# Engineering a nanobody against PurS

The target was phosphoribosylformylglycinamidine synthase subunit PurS.

Target sequence: MAINGKTRAMKARVTVTLKNGVLDPQGKAIEGALGALGFDGINGVRQGKVFDVELSDRDAAKAREELTAMCEKLLANTVIENYAIEIL

Starting nanobody, numbered sequentially along the chain: QVQLVESGGGSVQAGGSLRLSCAASGSISSLAAMAWFRQAPGKGREGVAVIGIKTYYADAVKGRFTISQDNAKNTLYLQMNSLKPEDTAMYYCAAASTYYSNRDPFSISIYDYWGQGTQVTVSS

The predicted pose of the binder on its target:
């Protein structure tokens, strides 16, 4: 458990990205489109998702546990995706 | 911003004990993890212990060192027992604002904030 602090409404940012080696056809299509628009030197594009999560006030350690569970159960497909959680 | 200040270092005979402290200030309620690292002369900085969602210890210190925190004082501790000469190093407190599902908790690059360090010297 990290630092204890709360008493206010909480905001968190969850960033979800594909694991290395996982195919990203939409990212590949975007890479090609950028080239067609005249941007050279593009060596790859990979998409991700960002979720800004607003939580009612609670203990920060509990919030981190819940956010991790939200990622594992819904926000990320942990077979093919990684996630990062930052409490704002 | 987070500021970290270590204290409690010193010299001790092998088999002795020391307790390191790290006072944290600033936006500490949002931190995902805190950790102790150490660096011996001529060696790289290595992880010692991490406290966050889970607690981790380097193999070399398991059973001898205990990481803990006092929420009321915003202070991280490292209780070091059964000290050995190879524990001699500069010890650093570190903190991370972001939890990464794919990163080794001992990876230096995930820690955003660092103290100046406190020297621990263990003589035989």
């Amino acid at each position: 458990m990290a630092i204890n602090g709360k008493t206010r409404a909480m905001k968190a940012r969850v960033t979800v990205t594909l694991k290395n080696g996982v195919l990203d056809p939409q990212g590949k299509a975007i890479e090609g489109a950028l080239g067609a628009l005249g941007f050279d030197g593009i060596n790859g594009v990979r998409q991700g998702k960002v979720f800004d999560v607003e939580l009612s006030d609670r203990d920060a350690a509990k919030a981190r546990e819940e956010l991790t569970a939200m990622c594992e159960k819904l926000l990320a497909n942990t077979v093919i995706e990684n996630y990062a959680i930052e409490i704002l | 911003q987070v500021q970290l200040v270590e204290s409690g270092g010193g010299s001790v005979q092998a088999g002795g004990s020391l307790r390191l402290s790290c006072a944290a200030s600033g936006s500490i309620s949002s931190l995902a993890a805190m950790a102790w690292f150490r660096q011996a002369p001529g060696k790289g900085r290595e992880g010692v212990a991490v406290i966050g969602i889970k607690t981790y210890y380097a193999d070399a210190v398991k059973g001898r060192f205990t990481i803990s925190q006092d929420n009321a004082k915003n202070t991280l501790y490292l209780q070091m027992n059964s000290l050995k000469p190879e524990d001699t190093a500069m010890y650093y407190c570190a903190a991370a604002s972001t939890y990464y599902s794919n990163r080794d908790p001992f990876s230096i690059s995930i820690y955003d904030y660092w103290g100046q360090g406190t020297q621990v010297t263990v003589s035989s």

All structures and binding outcomes here were computed, and none was tested by experiment.

## CDR3 and CDR1

The starting design served as the reference. The first mutant changed its Thr98 to Trp, at a CDR3 position that grazed the target's strand residues Ala84, Ile85 and Glu86. It was predicted to bind far worse. No reliable bound arrangement emerged, perhaps because the large indole ring could not fit so close to the strand.

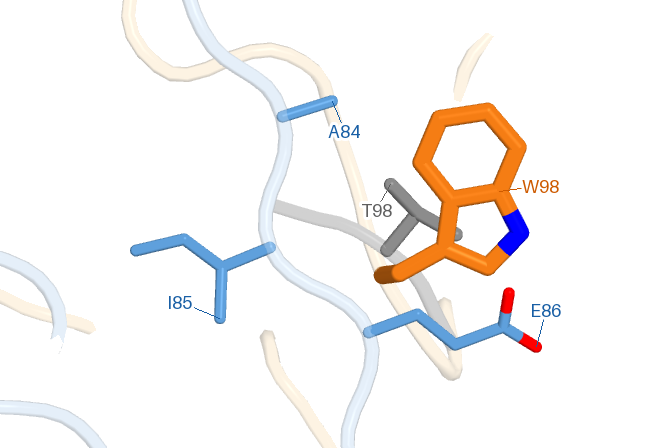
Thr98 to Trp, laid onto the reference pose beside target Ala84, Ile85 and Glu86, with the old side chain gray, the new one orange and target residues blue. Only one of the repeated predictions is pictured each time, with dashes for its possible hydrogen bonds; some don't hold up in repeat predictions, and the text doesn't count them.

The next edit was Tyr99 to Glu. This CDR3 tyrosine lay against target Tyr83 and Ile85, and its backbone was hydrogen-bonded to that of Ile85. The mutant was expected to be a much weaker binder. Its placement was uncertain, but a carboxylate was probably a poor substitute for a ring on this largely nonpolar patch.

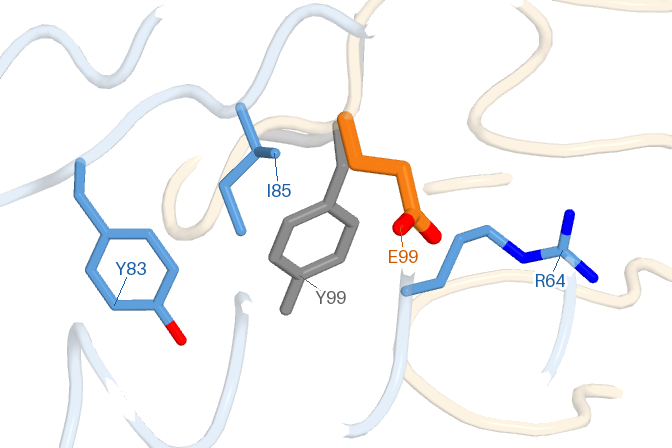
Tyr99 to Glu, with target Arg64, Tyr83 and Ile85.

In CDR1, Leu31 was changed to Asp. The leucine's backbone had accepted a hydrogen bond from Arg64 in a target helix. Predicted binding fell sharply, and the complex could not be modelled reliably. The original backbone contact did not explain this, though the leucine may have helped shape the loop.

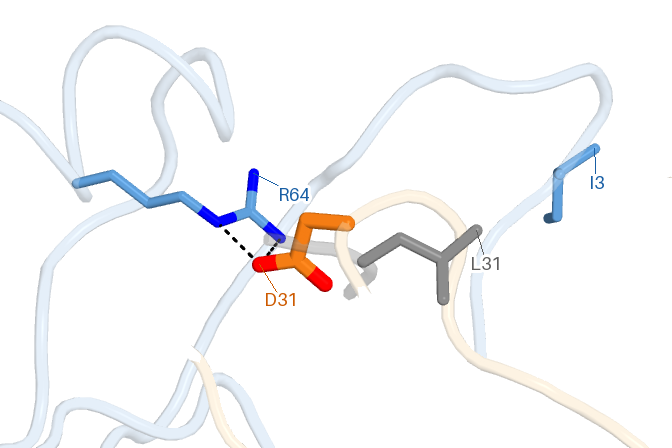
Leu31 to Asp, with target Ile3 and Arg64.

## Around the target helix

Gly52 to Trp altered a CDR2 position that had no consistent contact with the target. This mutant was predicted to bind about as well as the reference and was not kept. The tryptophan rested against target Thr68, and the binder's Ile53 reached target Glu65. There seemed to be room for bulk here, but little reward for it.

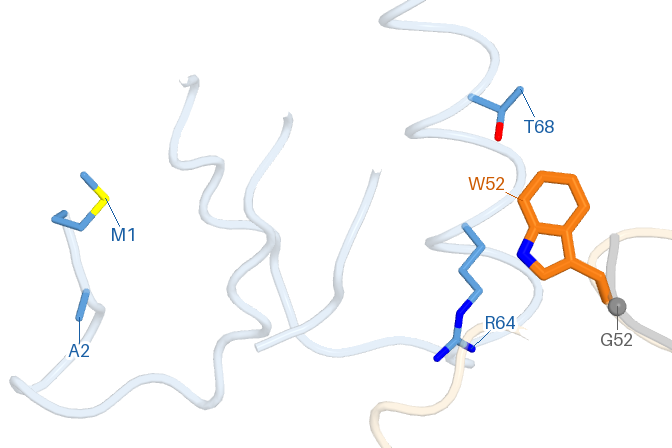
Gly52 to Trp, with target Met1, Ala2, Arg64 and Thr68.

Tyr99 to Arg again replaced the ring that met target Tyr83 and Ile85. The result was expected to be a far weaker binder. No dependable pose was found. Since both charges had now fared badly, the site probably needed the ring's nonpolar surface.

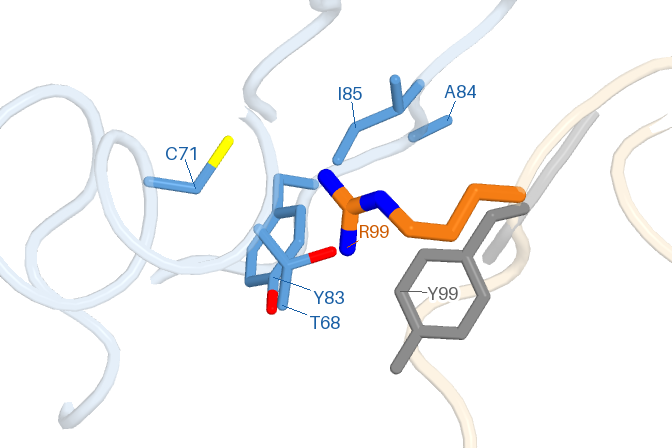
Tyr99 to Arg, laid onto the reference pose, with target Thr68, Cys71, Tyr83, Ala84 and Ile85.

Ile53 to Gln changed a CDR2 residue that only brushed target Thr68. The mutant was predicted to bind better and became the reference. The glutamine formed a hydrogen bond with Thr68, suggesting that an amide suited this polar part of the helix better than a hydrocarbon did.

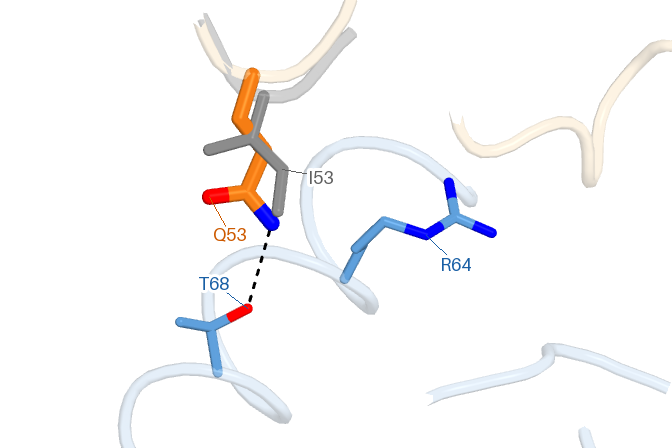
Ile53 to Gln, with target Arg64 and Thr68.

Ala32 to Ser added a hydroxyl where CDR1 made slight contact with target Arg64. Predicted binding was essentially unchanged, so alanine stayed. The serine made the same faint contact, and its hydroxyl apparently found no partner on the target.

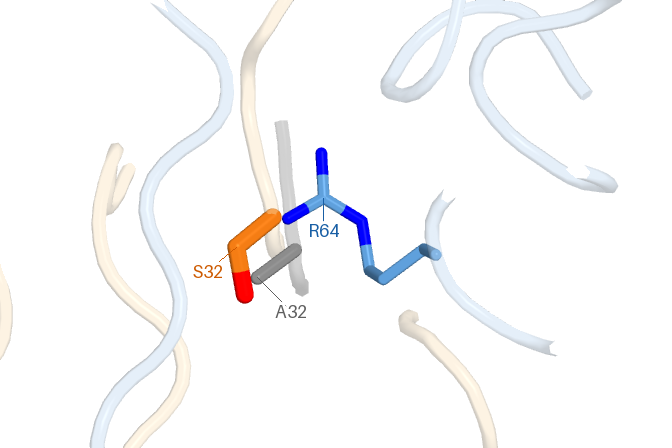
Ala32 to Ser, with target Arg64.

## CDR3 beside the target strand

Ser97 was then changed to Lys. The serine had lightly touched target Arg64, Ile85, Glu86 and Ile87. This mutant was expected to be a stronger binder and took over as the reference. The lysine lay along Glu86 and formed a salt bridge with it. That charge pairing probably outweighed the accompanying loss of packing between the binder's Tyr99 and target Ile85.

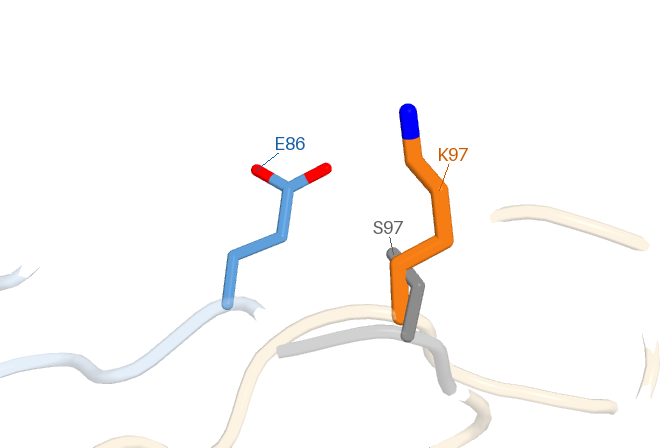
Ser97 to Lys, with target Glu86.

Thr98, which now rested against target Ala84, was changed to Ile. The mutant was predicted to bind about equally well, and threonine was retained. Isoleucine kept the Ala84 contact and also reached target Glu86. Both side chains are compact and branched at the beta carbon, so shape may have mattered more than the hydroxyl.

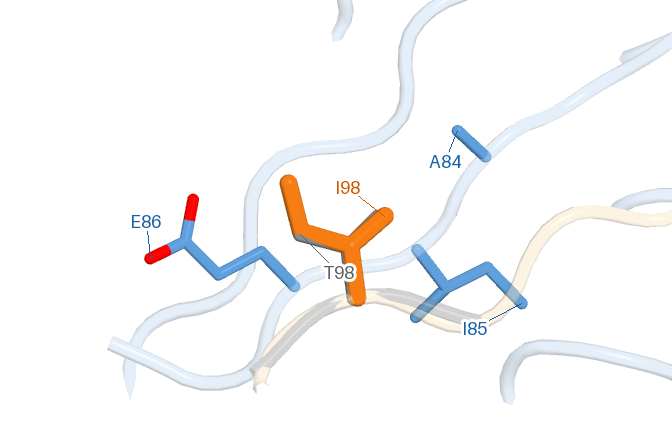
Thr98 to Ile, with target Ala84, Ile85 and Glu86.

Thr98 to Tyr replaced the same residue beside target Ala84. This mutant was predicted to bind much worse. Yet the tyrosine lay against target Glu86 and hydrogen-bonded to it, the binder's Tyr99 gained contact with target Arg64 and Ile85, and its Asn102 bonded to target Asn82. These gains did not explain the outcome. Taken with the tryptophan result, it suggested that large rings fitted position 98 poorly.

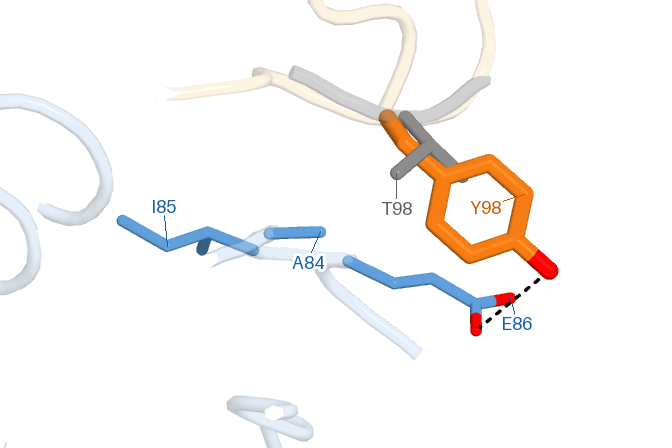
Thr98 to Tyr, with target Ala84, Ile85 and Glu86.

One mutant combined Lys97 to Ser, Tyr99 to Ile and Ser101 to Arg. In the reference, Lys97 paired with target Glu86, Tyr99 met target Tyr83 and the Ile85 backbone, and Ser101 nestled against Tyr83, bonding to its backbone through both main chain and hydroxyl. The combination was expected to be a far weaker binder. It yielded no trustworthy pose. A salt bridge, a ring and a bonding hydroxyl had been removed together, so no single edit could be blamed.

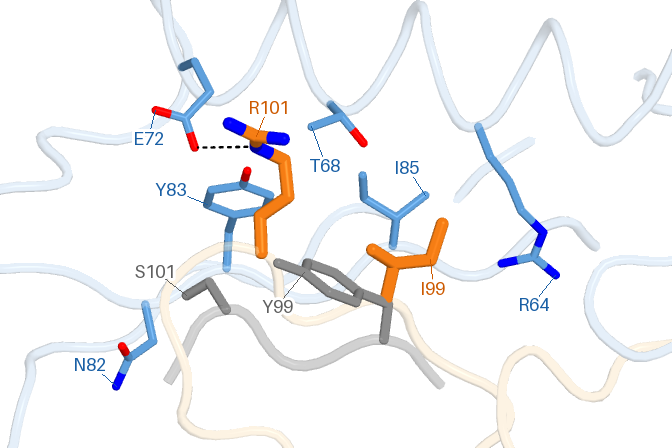
Ser101 to Arg and Tyr99 to Ile, with target Arg64, Thr68, Glu72, Asn82, Tyr83 and Ile85.

## The strand and its flanks

Tyr100 to Phe removed the hydroxyl from a CDR3 ring that sat against target Ala84. Predicted binding hardly moved, and the edit was not adopted. Phenylalanine preserved the contact, while the backbone of the binder's Ser29 gained a hydrogen bond to target Arg64. The hydroxyl thus appeared dispensable.

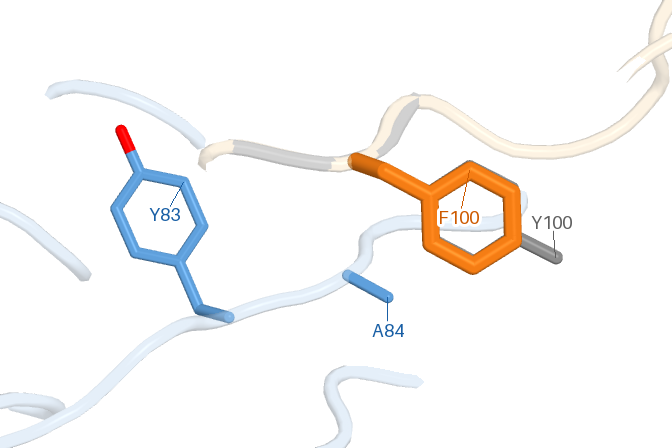
Tyr100 to Phe, with target Tyr83 and Ala84.

In CDR1, Ser30 was changed to Ala. The serine touched target Ile87 and bonded through its backbone to target Arg64. The mutant was expected to be a comparable binder, leaving the reference in place. Alanine kept both interactions, which evidently did not require a hydroxyl.

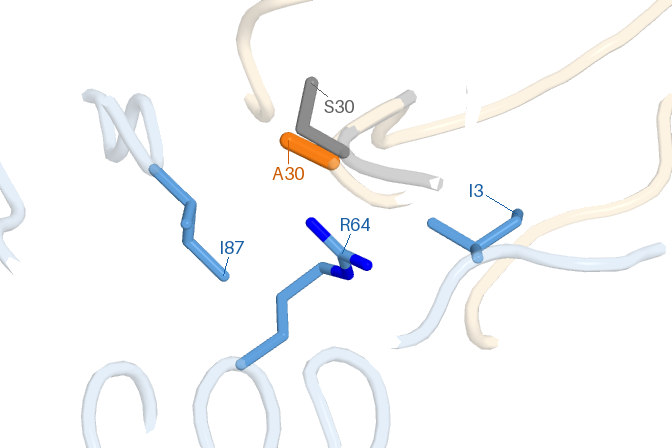
Ser30 to Ala, with target Ile3, Arg64 and Ile87.

Ser101 to Met replaced the small residue whose hydroxyl and main chain both held the backbone of target Tyr83. This mutant was predicted to bind worse and was set aside. Methionine kept the main-chain bond and touched target Thr78, Asn82 and Tyr83, while the binder's Asn102 traded packing against Asn82 for a hydrogen bond. The wider contact probably could not compensate for losing the hydroxyl's bond.

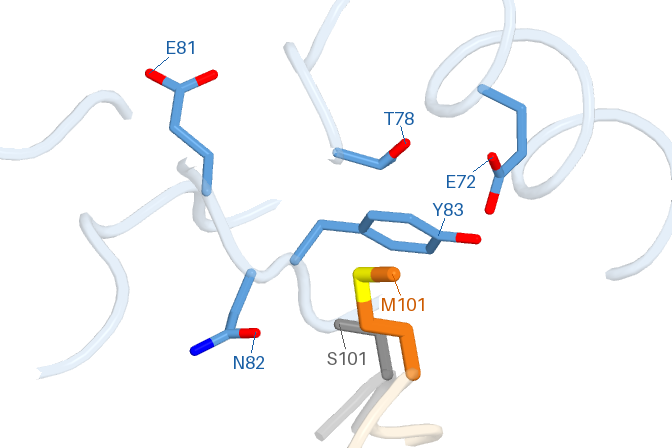
Ser101 to Met, with target Glu72, Thr78, Glu81, Asn82 and Tyr83.

Tyr99 to Phe trimmed the residue that lay against target Tyr83 and bonded to the Ile85 backbone. It was predicted to bind much like the reference, which kept its tyrosine. Phenylalanine maintained these interactions and also packed against Ile85. Set beside the charged substitutions, this pointed to the ring as the important feature.

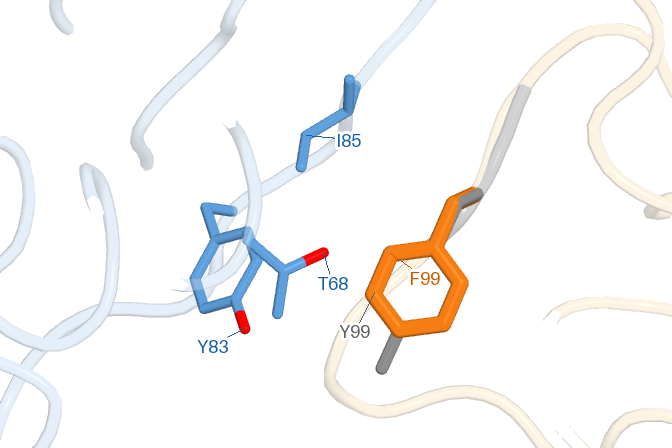
Tyr99 to Phe, with target Thr68, Tyr83 and Ile85.

Another mutant combined Ser30 to Arg, Asn102 to Asp and Ser107 to Asp. Ser30 had contacted target Arg64 and Ile87, Asn102 in CDR3 had leaned on target Asn82, and Ser107, also in CDR3, had no regular partner on the target. The mutant was expected to be a stronger binder, and all three edits entered the reference. Arg30 kept the earlier contacts and added a hydrogen bond to the backbone of target Leu88. Asp102 stayed against Asn82 and hydrogen-bonded to it, whereas Asp107 made no lasting contact. The new bonds may have helped, but the contribution of each edit was not isolated.

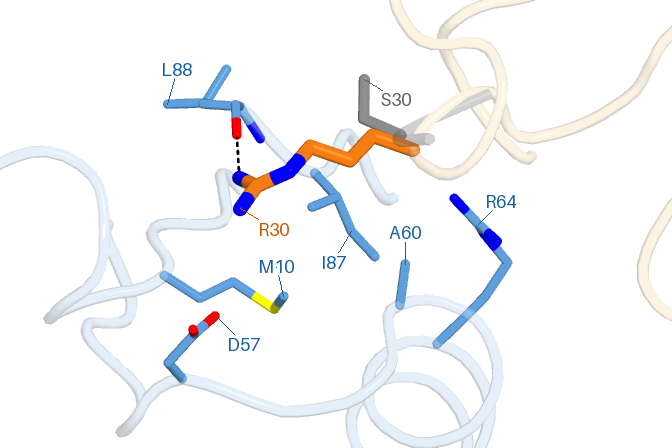
Ser30 to Arg, with target Met10, Asp57, Ala60, Arg64, Ile87 and Leu88.

Tyr99 to Arg was tested in this new background, where the tyrosine still met target Tyr83 and the Ile85 backbone. The mutant was predicted to bind far worse and was discarded. Arginine kept the backbone bond but lost the Tyr83 contact and lay against target Arg64. Losing the ring probably hurt, and bringing like charges together may have added to the cost.

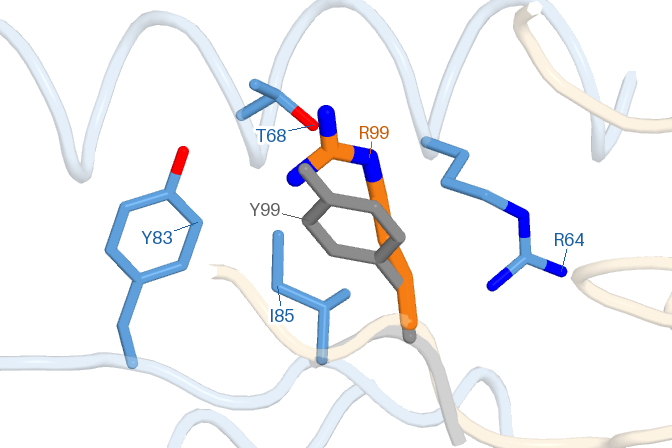
Tyr99 to Arg, with target Arg64, Thr68, Tyr83 and Ile85.

## The interface as a whole

The best design carried Ser30 to Arg, Ile53 to Gln, Ser97 to Lys, Asn102 to Asp and Ser107 to Asp. It was predicted to bind far better than the starting nanobody, with a confidently modelled interface.

Final sequence: QVQLVESGGGSVQAGGSLRLSCAASGSISRLAAMAWFRQAPGKGREGVAVIGQKTYYADAVKGRFTISQDNAKNTLYLQMNSLKPEDTAMYYCAAAKTYYSDRDPFDISIYDYWGQGTQVTVSS

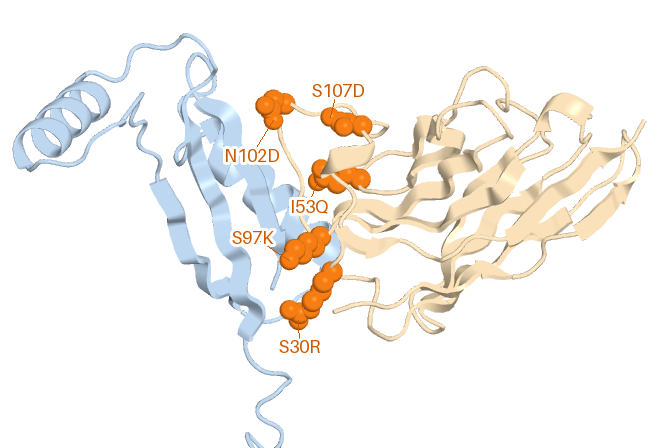
The final complex, with the target pale blue, the binder pale orange and the side chains that differ from the start as orange spheres.

The predictions favored a binder whose CDR3 followed the target strand from Asn82 to Glu86, with the backbones of binder residues 99 and 101 bonded to target Ile85 and Tyr83. In the binder, they favored an aromatic ring at 99, serine at 101 and a compact, branched side chain at 98. Tyrosine and phenylalanine served equally at 99 and 100.

Around this core, the CDR1 backbone at 30 and 31 held target Arg64, and the predictions favored lysine at binder position 97 and glutamine at 53. Their particular bonds were less certain: in the final model, Lys97 touched target Glu86 without the salt bridge, and Gln53 lay against target Arg64 instead of bonding to Thr68. The binder's Arg30, Asp102 and Asp107 were favored as a group.

The predictions argued against large rings at binder position 98, charge at 99, methionine at 101 and aspartate at 31. Extra contacts alone did not ensure better predicted binding to PurS.